Interviewer: Which residue stands out at this site?

Designer: A tyrosine on one of the target's strands, within reach of two binder helices. The target is a Bacillota protein annotated as an immunoglobulin, possibly a single domain of it. All structures and outcomes here are computed, so experiments might show something different.

Interviewer: The target sequence is: MKLTKYEQETIINFNNDEQEASIYTASPQMMRKLDALAAAYPEHYRVVGQTEVSKTYSCEKHLINLRKPRKQNEEHSQWARQRMQKMNRHKNAGNL

The starting minibinder, 83 residues long, is: SRERQAAIQQMRFIHDNVVQRLGRHPGNEKIIEEAIEELQWWAENTSYPQKREALEKMIDLLKSGRLEAEAFERVLEEFLAQQ

Here is the predicted structure of the unmutated complex.
Amino acid sequence: MKLTKYEQETIINFNNDEQEASIYTASPQMMRKLDALAAAYPEHYRVVGQTEVSKTYSCEKHLINLRKPRKQNEEHSQWARQRMQKMNRHKNAGNL
Amino acid sequence: SRERQAAIQQMRFIHDNVVQRLGRHPGNEKIIEEAIEELQWWAENTSYPQKREALEKMIDLLKSGRLEAEAFERVLEEFLAQQ
């Protein structure tokens, strides 16, 4: 079975009552990252389910973190992104 | 018990994730097939009989083409009421 990029979802699910979060992913990139975390930190990240095209992981809820953007470099990063987007538009139409 | 609490947590997350994916990809046979495979894996790998029973009911819904969120919610509610 082969999924399109749109079908390759990642879903993080948790609530305020329980201590662990569930991470479902059909993204090969995310599976690579989470597999490496489970290998390096088996007491914190565990594979708890899988299919042919997906895996589900469990981790402690507090490991789910939303990072602050970097303000001091924001203008430079924005300019660089806009420049790259202008240069790449004809090559990278409609992906991601 | 810890086994019961784990089964409750796992059933809620499995249910919510499957229903979300079905809703995002209406009528997509690949997503339905993947969901069946996922639920079968969970059913084969649980030692908790009431969780296995609920997973099998959800598999039956998927195989029969009954994909309404309310049908899956009823299966989850019946499971939770047994705990």

Each mutant is compared with the parent, the best design so far. In binder helix 2, K30 forms a salt bridge with target E7. Does K30L tend to improve or spoil binding?

Designer: It is predicted to spoil it. The mutant has no reliable placement on the target, probably because leucine cannot pair with that glutamate's charge.

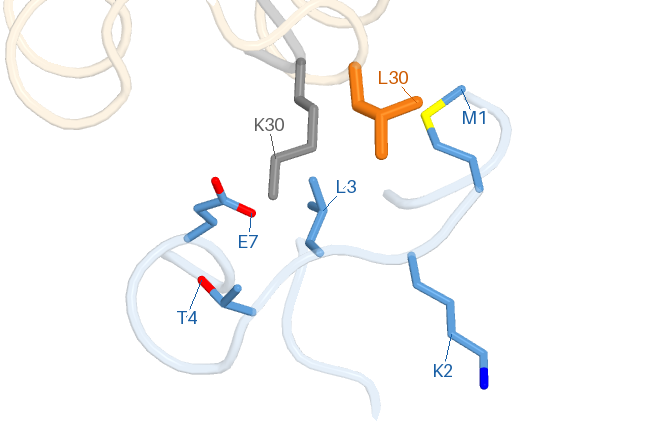
K30L near target M1, K2 and E7, with the old side chain gray, the new one orange and target residues blue. The close-ups each come from a single predicted structure, whose polar contacts are dashed; some don't hold up in repeat predictions, and the text doesn't count them.

Interviewer: In helix 1, N17 hydrogen-bonds to target N13, Q20 rests on target I11, and R21 meets target I11 and that tyrosine, Y24. In helix 2, E37 lies against target T51 and E52. Is N17E+Q20H+R21M+E37L a better or worse binder?

Designer: Worse, as modelled, with no dependable pose. Losing R21's hydrogen bond to target Y24 may matter, but the four replacements cannot be separated.

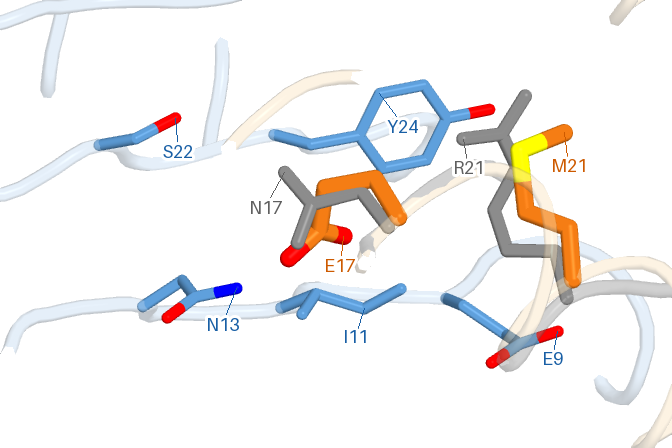
N17E and R21M, overlaid on the parent's pose, near target I11, N13 and Y24.

Interviewer: Binder Q9 touches target E18, D16 grazes target N13, the loop's H25 hydrogen-bonds to target E9, and E34 bonds to target Y24, T51 and S54. True or false: Q9E+D16E+H25Q+E34D weakens binding.

Designer: True, by prediction, and the docking is uncertain. A new acid beside target E18 could repel it, and aspartate may fall short of E34's partners, though neither is tested alone.

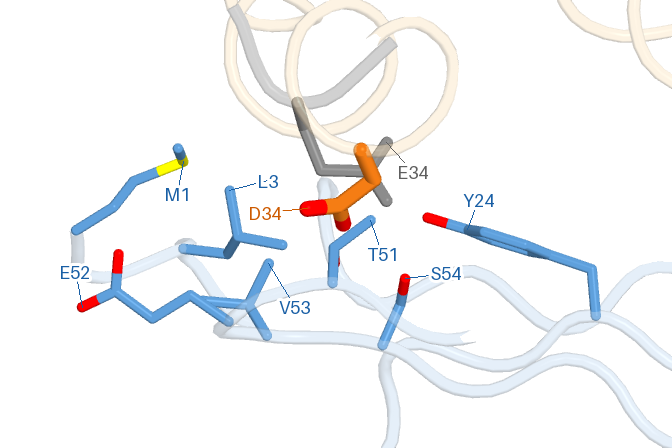
E34D, overlaid on the parent's pose, near target Y24, T51 and S54.

Interviewer: Binder F13, in helix 1, sits against target N13, F14 and S22. How does F13D stack up against the parent?

Designer: Behind it in predicted binding, without a trustworthy pose. Aspartate likely gives up the packing while bringing negative charge near target E18 and E20.

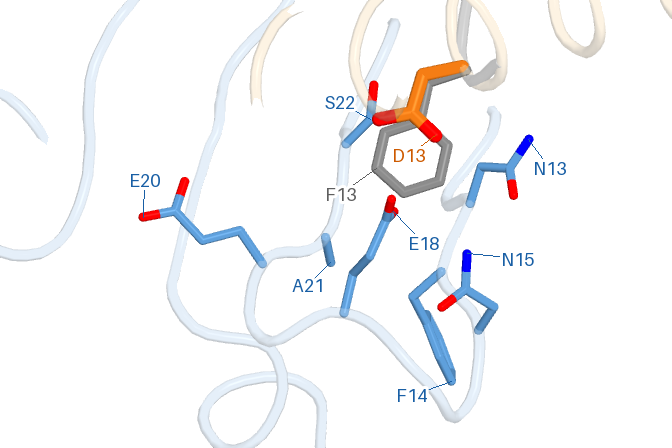
F13D, overlaid on the parent's pose, near target N13, F14, E18 and S22.

Interviewer: Characterise the outcome of F13K, which replaces the same ring.

Designer: Improved predicted binding, so this becomes the parent. Lysine still lies against target N13 and S22, and adds a salt bridge to target E18 and a hydrogen bond to target E20's backbone. Binder R21 also pairs with target E9, although a few other contacts lapse. A long, positive side chain seems to suit this acidic corner.

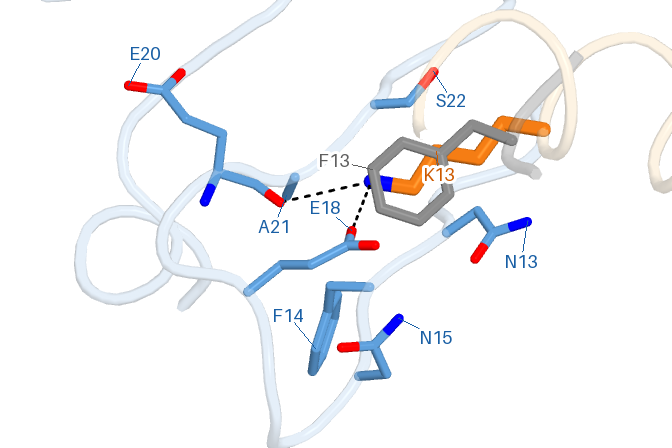
F13K near target N13, E18, E20 and S22.

Interviewer: Binder R21 and R24 now both pair with target E9. E34 bonds to target Y24 and S54, and E38 to target T56. Does R21Y+R24Y+E34S+E38V tend to help or spoil binding?

Designer: It is expected to spoil it badly, and no convincing complex emerges. Removing both positive partners of target E9 is a plausible cause, but helix 2 changes too.

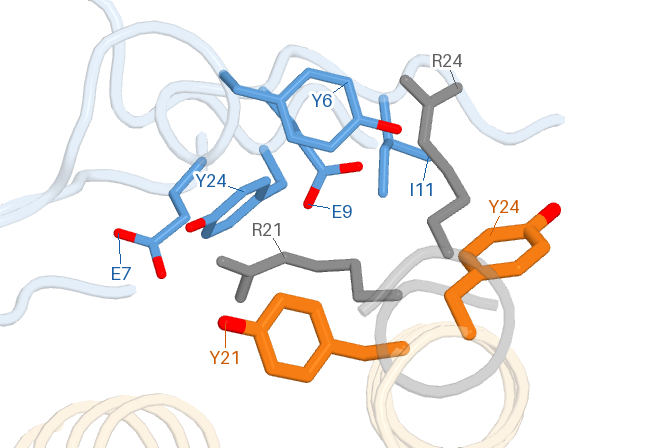
R21Y and R24Y, overlaid on the parent's pose, near target E9, I11 and Y24.

Interviewer: Q10R+R21L+R24K+E38K changes those arginines and E38, plus binder Q10, which only brushes target S22, V48 and T56. Better binder or worse?

Designer: Much worse in the prediction, with no settled pose. Lysine keeps the charge at binder position 24, but leucine cannot supply R21's polar bonds. Any of the four might contribute.

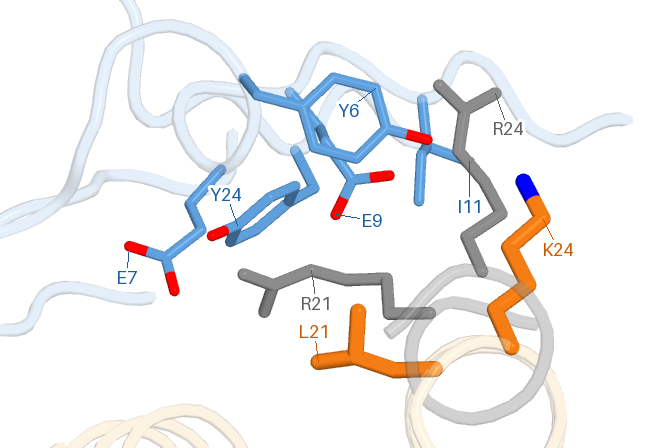
R21L and R24K, overlaid on the parent's pose, near target E9, I11 and Y24.

Interviewer: Binder D16, in helix 1, hardly reaches target N13. True or false: D16N makes a weaker binder.

Designer: True, and the predicted loss is large. Asparagine makes the same faint contact, so the contacts do not explain this result.

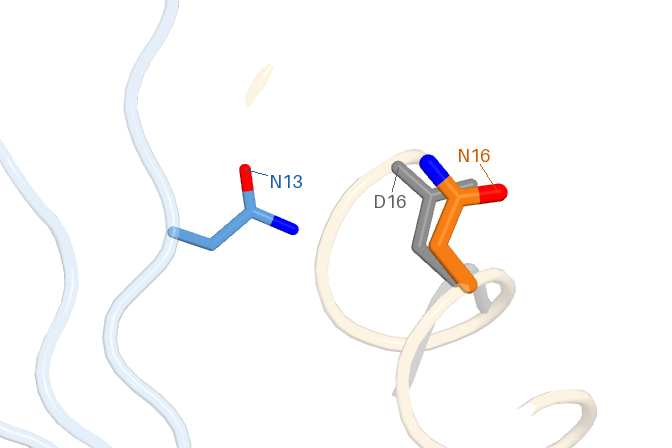
D16N beside target N13.

Interviewer: Binder N17 rests on target I11, K30 binds target E7 and K2's backbone, E38 bonds to target T56, and W41 covers target V48, G49 and Q50. Where does N17Y+K30N+E38T+W41N stand against the parent?

Designer: Far behind in computed binding, and its placement is unreliable. Losing K30's salt bridge would fit the K30L result, though three other replacements accompany it.

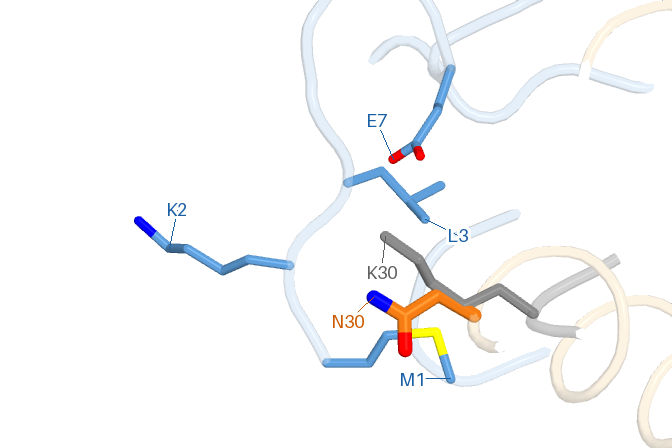
K30N near target M1, K2 and E7.

Interviewer: Binder Q9, in helix 1, lies against target E18. How would you describe the effect of Q9Y?

Designer: Impaired binding, as predicted. Tyrosine keeps that contact and bonds to target E20's backbone, but binder K13 loses its own bond there, and R21 loses its salt bridge to target E9. The new contacts apparently do not repay those losses.

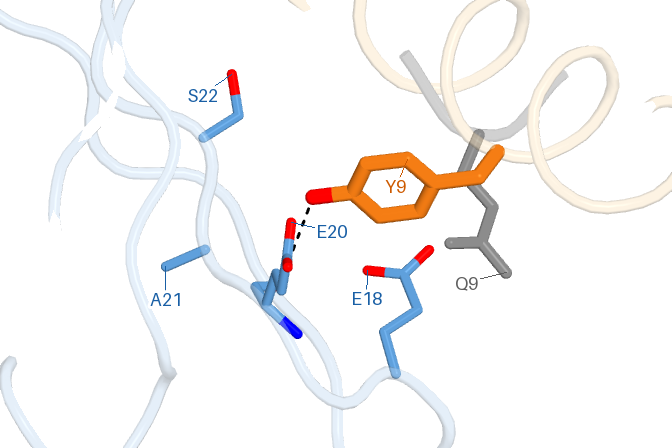
Q9Y near target E18, E20 and S22.

Interviewer: Binder K13 pairs with target E18 and R21 with target E9, while D16 skims target N13 and E37 meets target T51 and E52. Does K13I+D16A+R21A+E37A tend to improve or spoil binding?

Designer: The prediction has it spoiling binding severely, with no credible pose. Two salt bridges become impossible at once, a likely cost, although no single replacement can be blamed.

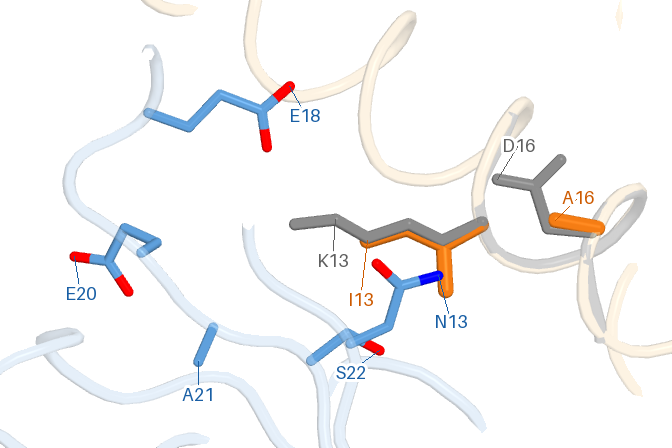
K13I and D16A, overlaid on the parent's pose, near target N13, E18 and E20.

Interviewer: Besides pairing with target E9, binder R21 lies across target I11 and hydrogen-bonds to target Y24. Does R21W alone give a better or worse binder?

Designer: A far worse one, as modelled, and the docking is unresolved. Arginine combines a flexible stalk for packing with a charged, hydrogen-bonding tip, which a rigid, neutral ring probably cannot match.

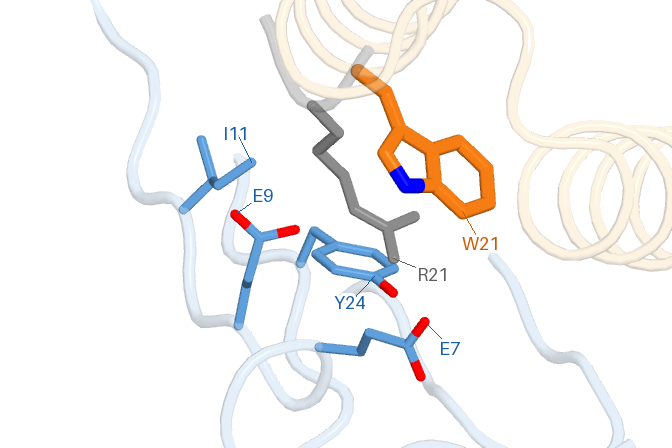
R21W, overlaid on the parent's pose, near target E9, I11 and Y24.

Interviewer: Binder Q20 just brushes target I11. In helix 2, E34 bonds to target Y24 and S54, W41 covers target V48 through Q50, and W42 has no lasting contact. True or false: Q20M+E34L+W41N+W42F weakens binding.

Designer: False. Predicted binding is much stronger, and all four carry forward. Binder M20 settles on target I11, L34 against target M1, T51 and V53, and F42 on target V48, G49 and T56. Binder N41 hydrogen-bonds to target Q50's backbone. Better nonpolar packing may explain the gain, but the credit belongs to the set.

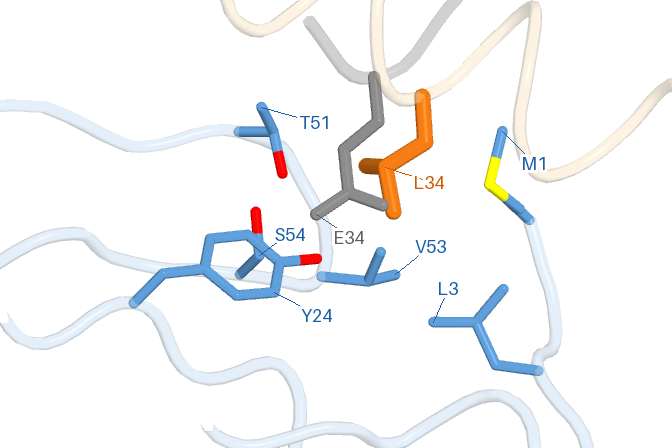
E34L near target M1, Y24, T51 and V53.

Interviewer: Binder D16 still grazes target N13, H25 bonds to target E9, K30 pairs with target E7, and E37 sits near target E52. How does D16N+H25Q+K30M+E37R compare with this parent?

Designer: It is predicted to trail far behind, with no reliable pose. D16N and removing K30's charge each hurt earlier, so either might suffice.

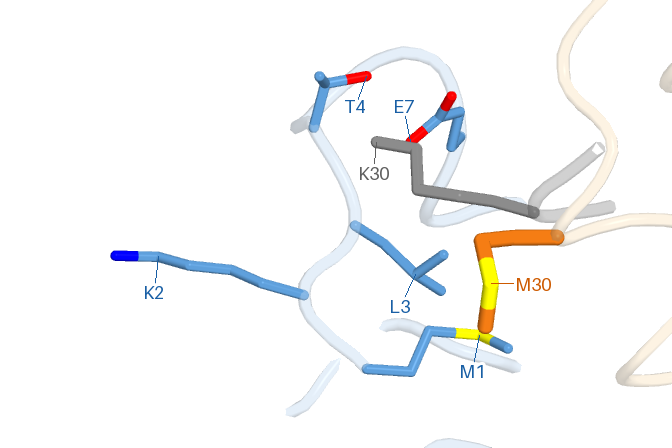
K30M, overlaid on the parent's pose, near target K2 and E7.

Interviewer: Binder E37 touches target T51 and bonds to the backbone of target E52, close to that residue's negative charge. Characterise E37L on its own.

Designer: Improved computed binding, making it the parent. Leucine only skims target M1 and T51, so relief of charge repulsion is the likelier reason. Elsewhere, binder D16 gains a hydrogen bond to target N13, and L34 reaches target L3. This replacement also appeared in an earlier losing mutant, which shows how a combination can hide a useful change.

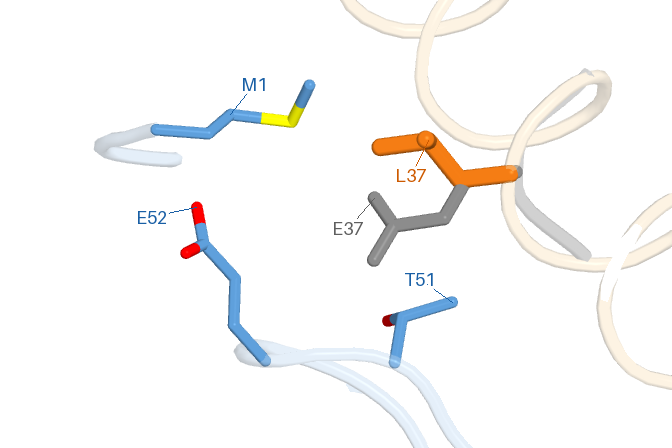
E37L near target M1, T51 and E52.

Interviewer: Binder L34 nestles among target M1, L3, T51 and V53. Does L34K tend to improve or spoil binding?

Designer: It is expected to spoil it greatly, leaving the pose uncertain. This largely nonpolar patch probably accommodates lysine poorly. Glutamate could at least bond to nearby hydroxyls.

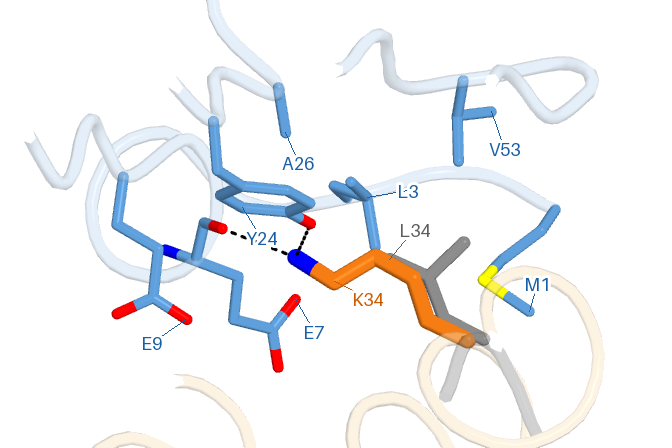
L34K near target M1, L3, Y24 and V53.

Interviewer: Binder H25, in the loop, rests against target Y6, E7 and E9 and hydrogen-bonds to the last. Is H25E a better or worse binder?

Designer: Much worse, by prediction, with no convincing placement. A carboxylate beside two target glutamates would likely be repelled.

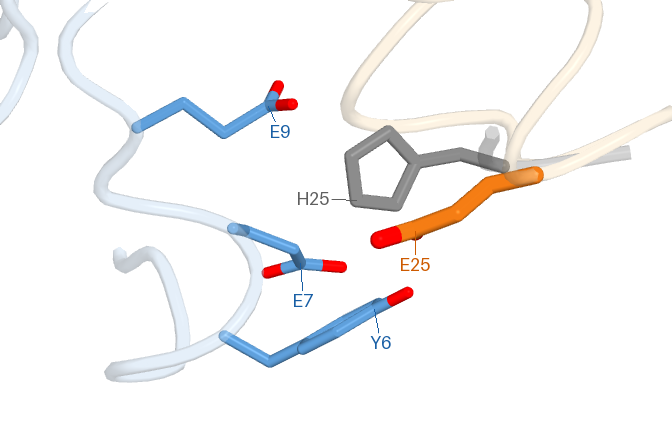
H25E, overlaid on the parent's pose, near target Y6, E7 and E9.

Interviewer: Binder D16 now hydrogen-bonds to target N13. True or false: D16T weakens binding.

Designer: True, as computed. Threonine scarcely reaches target N13, and binder R24 loses its packing against target E9. The missing bond may contribute, but D16N hurt before that bond appeared, so aspartate may have a role the contacts do not reveal.

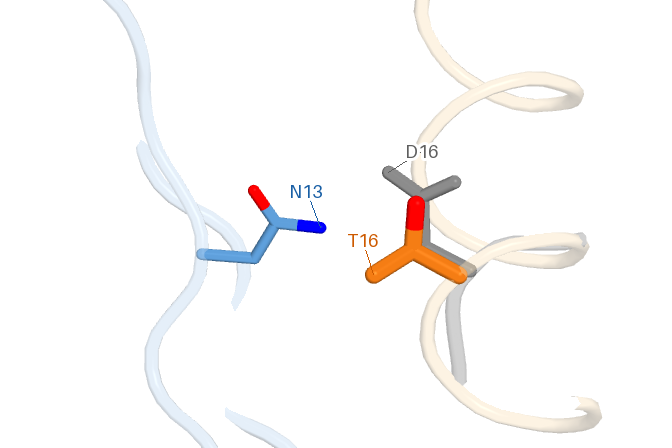
D16T beside target N13.

Interviewer: Binder F42, in helix 2, lies on target V48 and T56. How does F42H stack up?

Designer: Roughly level in predicted binding, so the parent stays. Histidine only brushes target V48, G49 and T56, suggesting that close packing here is not essential.

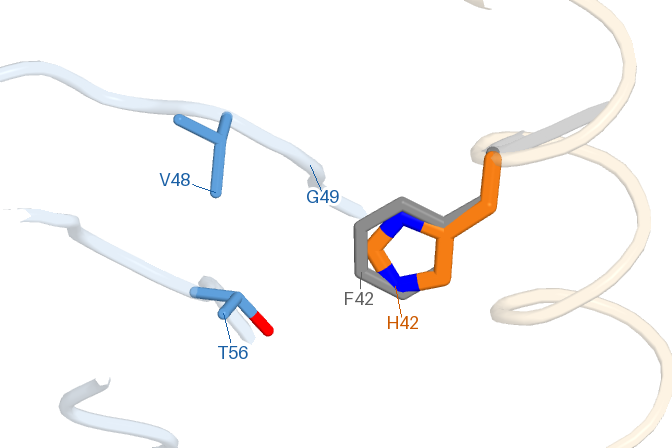
F42H near target V48, G49 and T56.

Interviewer: Which design comes out best overall?

Designer: The one carrying F13K+Q20M+E34L+E37L+W41N+W42F. It has a confidently modelled interface and is predicted to bind far better than the start. Its sequence is: SRERQAAIQQMRKIHDNVVMRLGRHPGNEKIIELAILELQNFAENTSYPQKREALEKMIDLLKSGRLEAEAFERVLEEFLAQQ

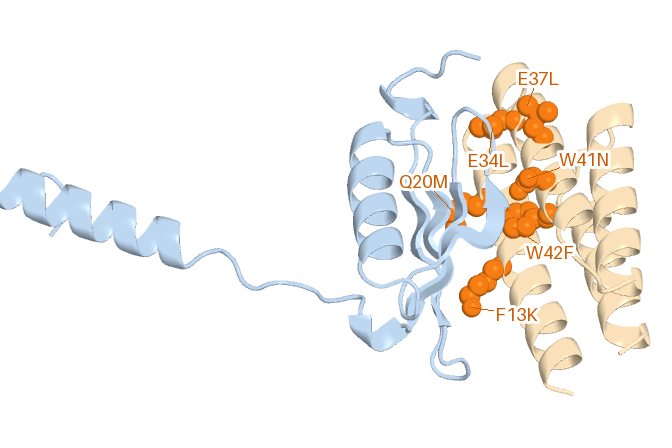
The final complex, with the target pale blue, the binder pale orange and side chains that differ from the start as orange spheres.

Interviewer: What does this target want from a binder?

Designer: The predictions favor positive or hydrogen-bonding partners for its glutamates: binder K13 for target E18, K30 for target E7, and R21 and H25 for target E9. Binder R24 also pairs with target E9, though it is never changed alone. Binder R21 and E38 both hydrogen-bond to target Y24.

They also favor leucine at binder position 34, facing target M1, L3 and V53, and an uncharged residue at 37, near target E52. Binder M20 and N41 have support only as part of a group, while position 42 accepts phenylalanine or histidine. Binder Q9 and D16 are best kept. Avoid acids at binder positions 13 and 25, tryptophan at 21, lysine at 34, and removing the charge at 30.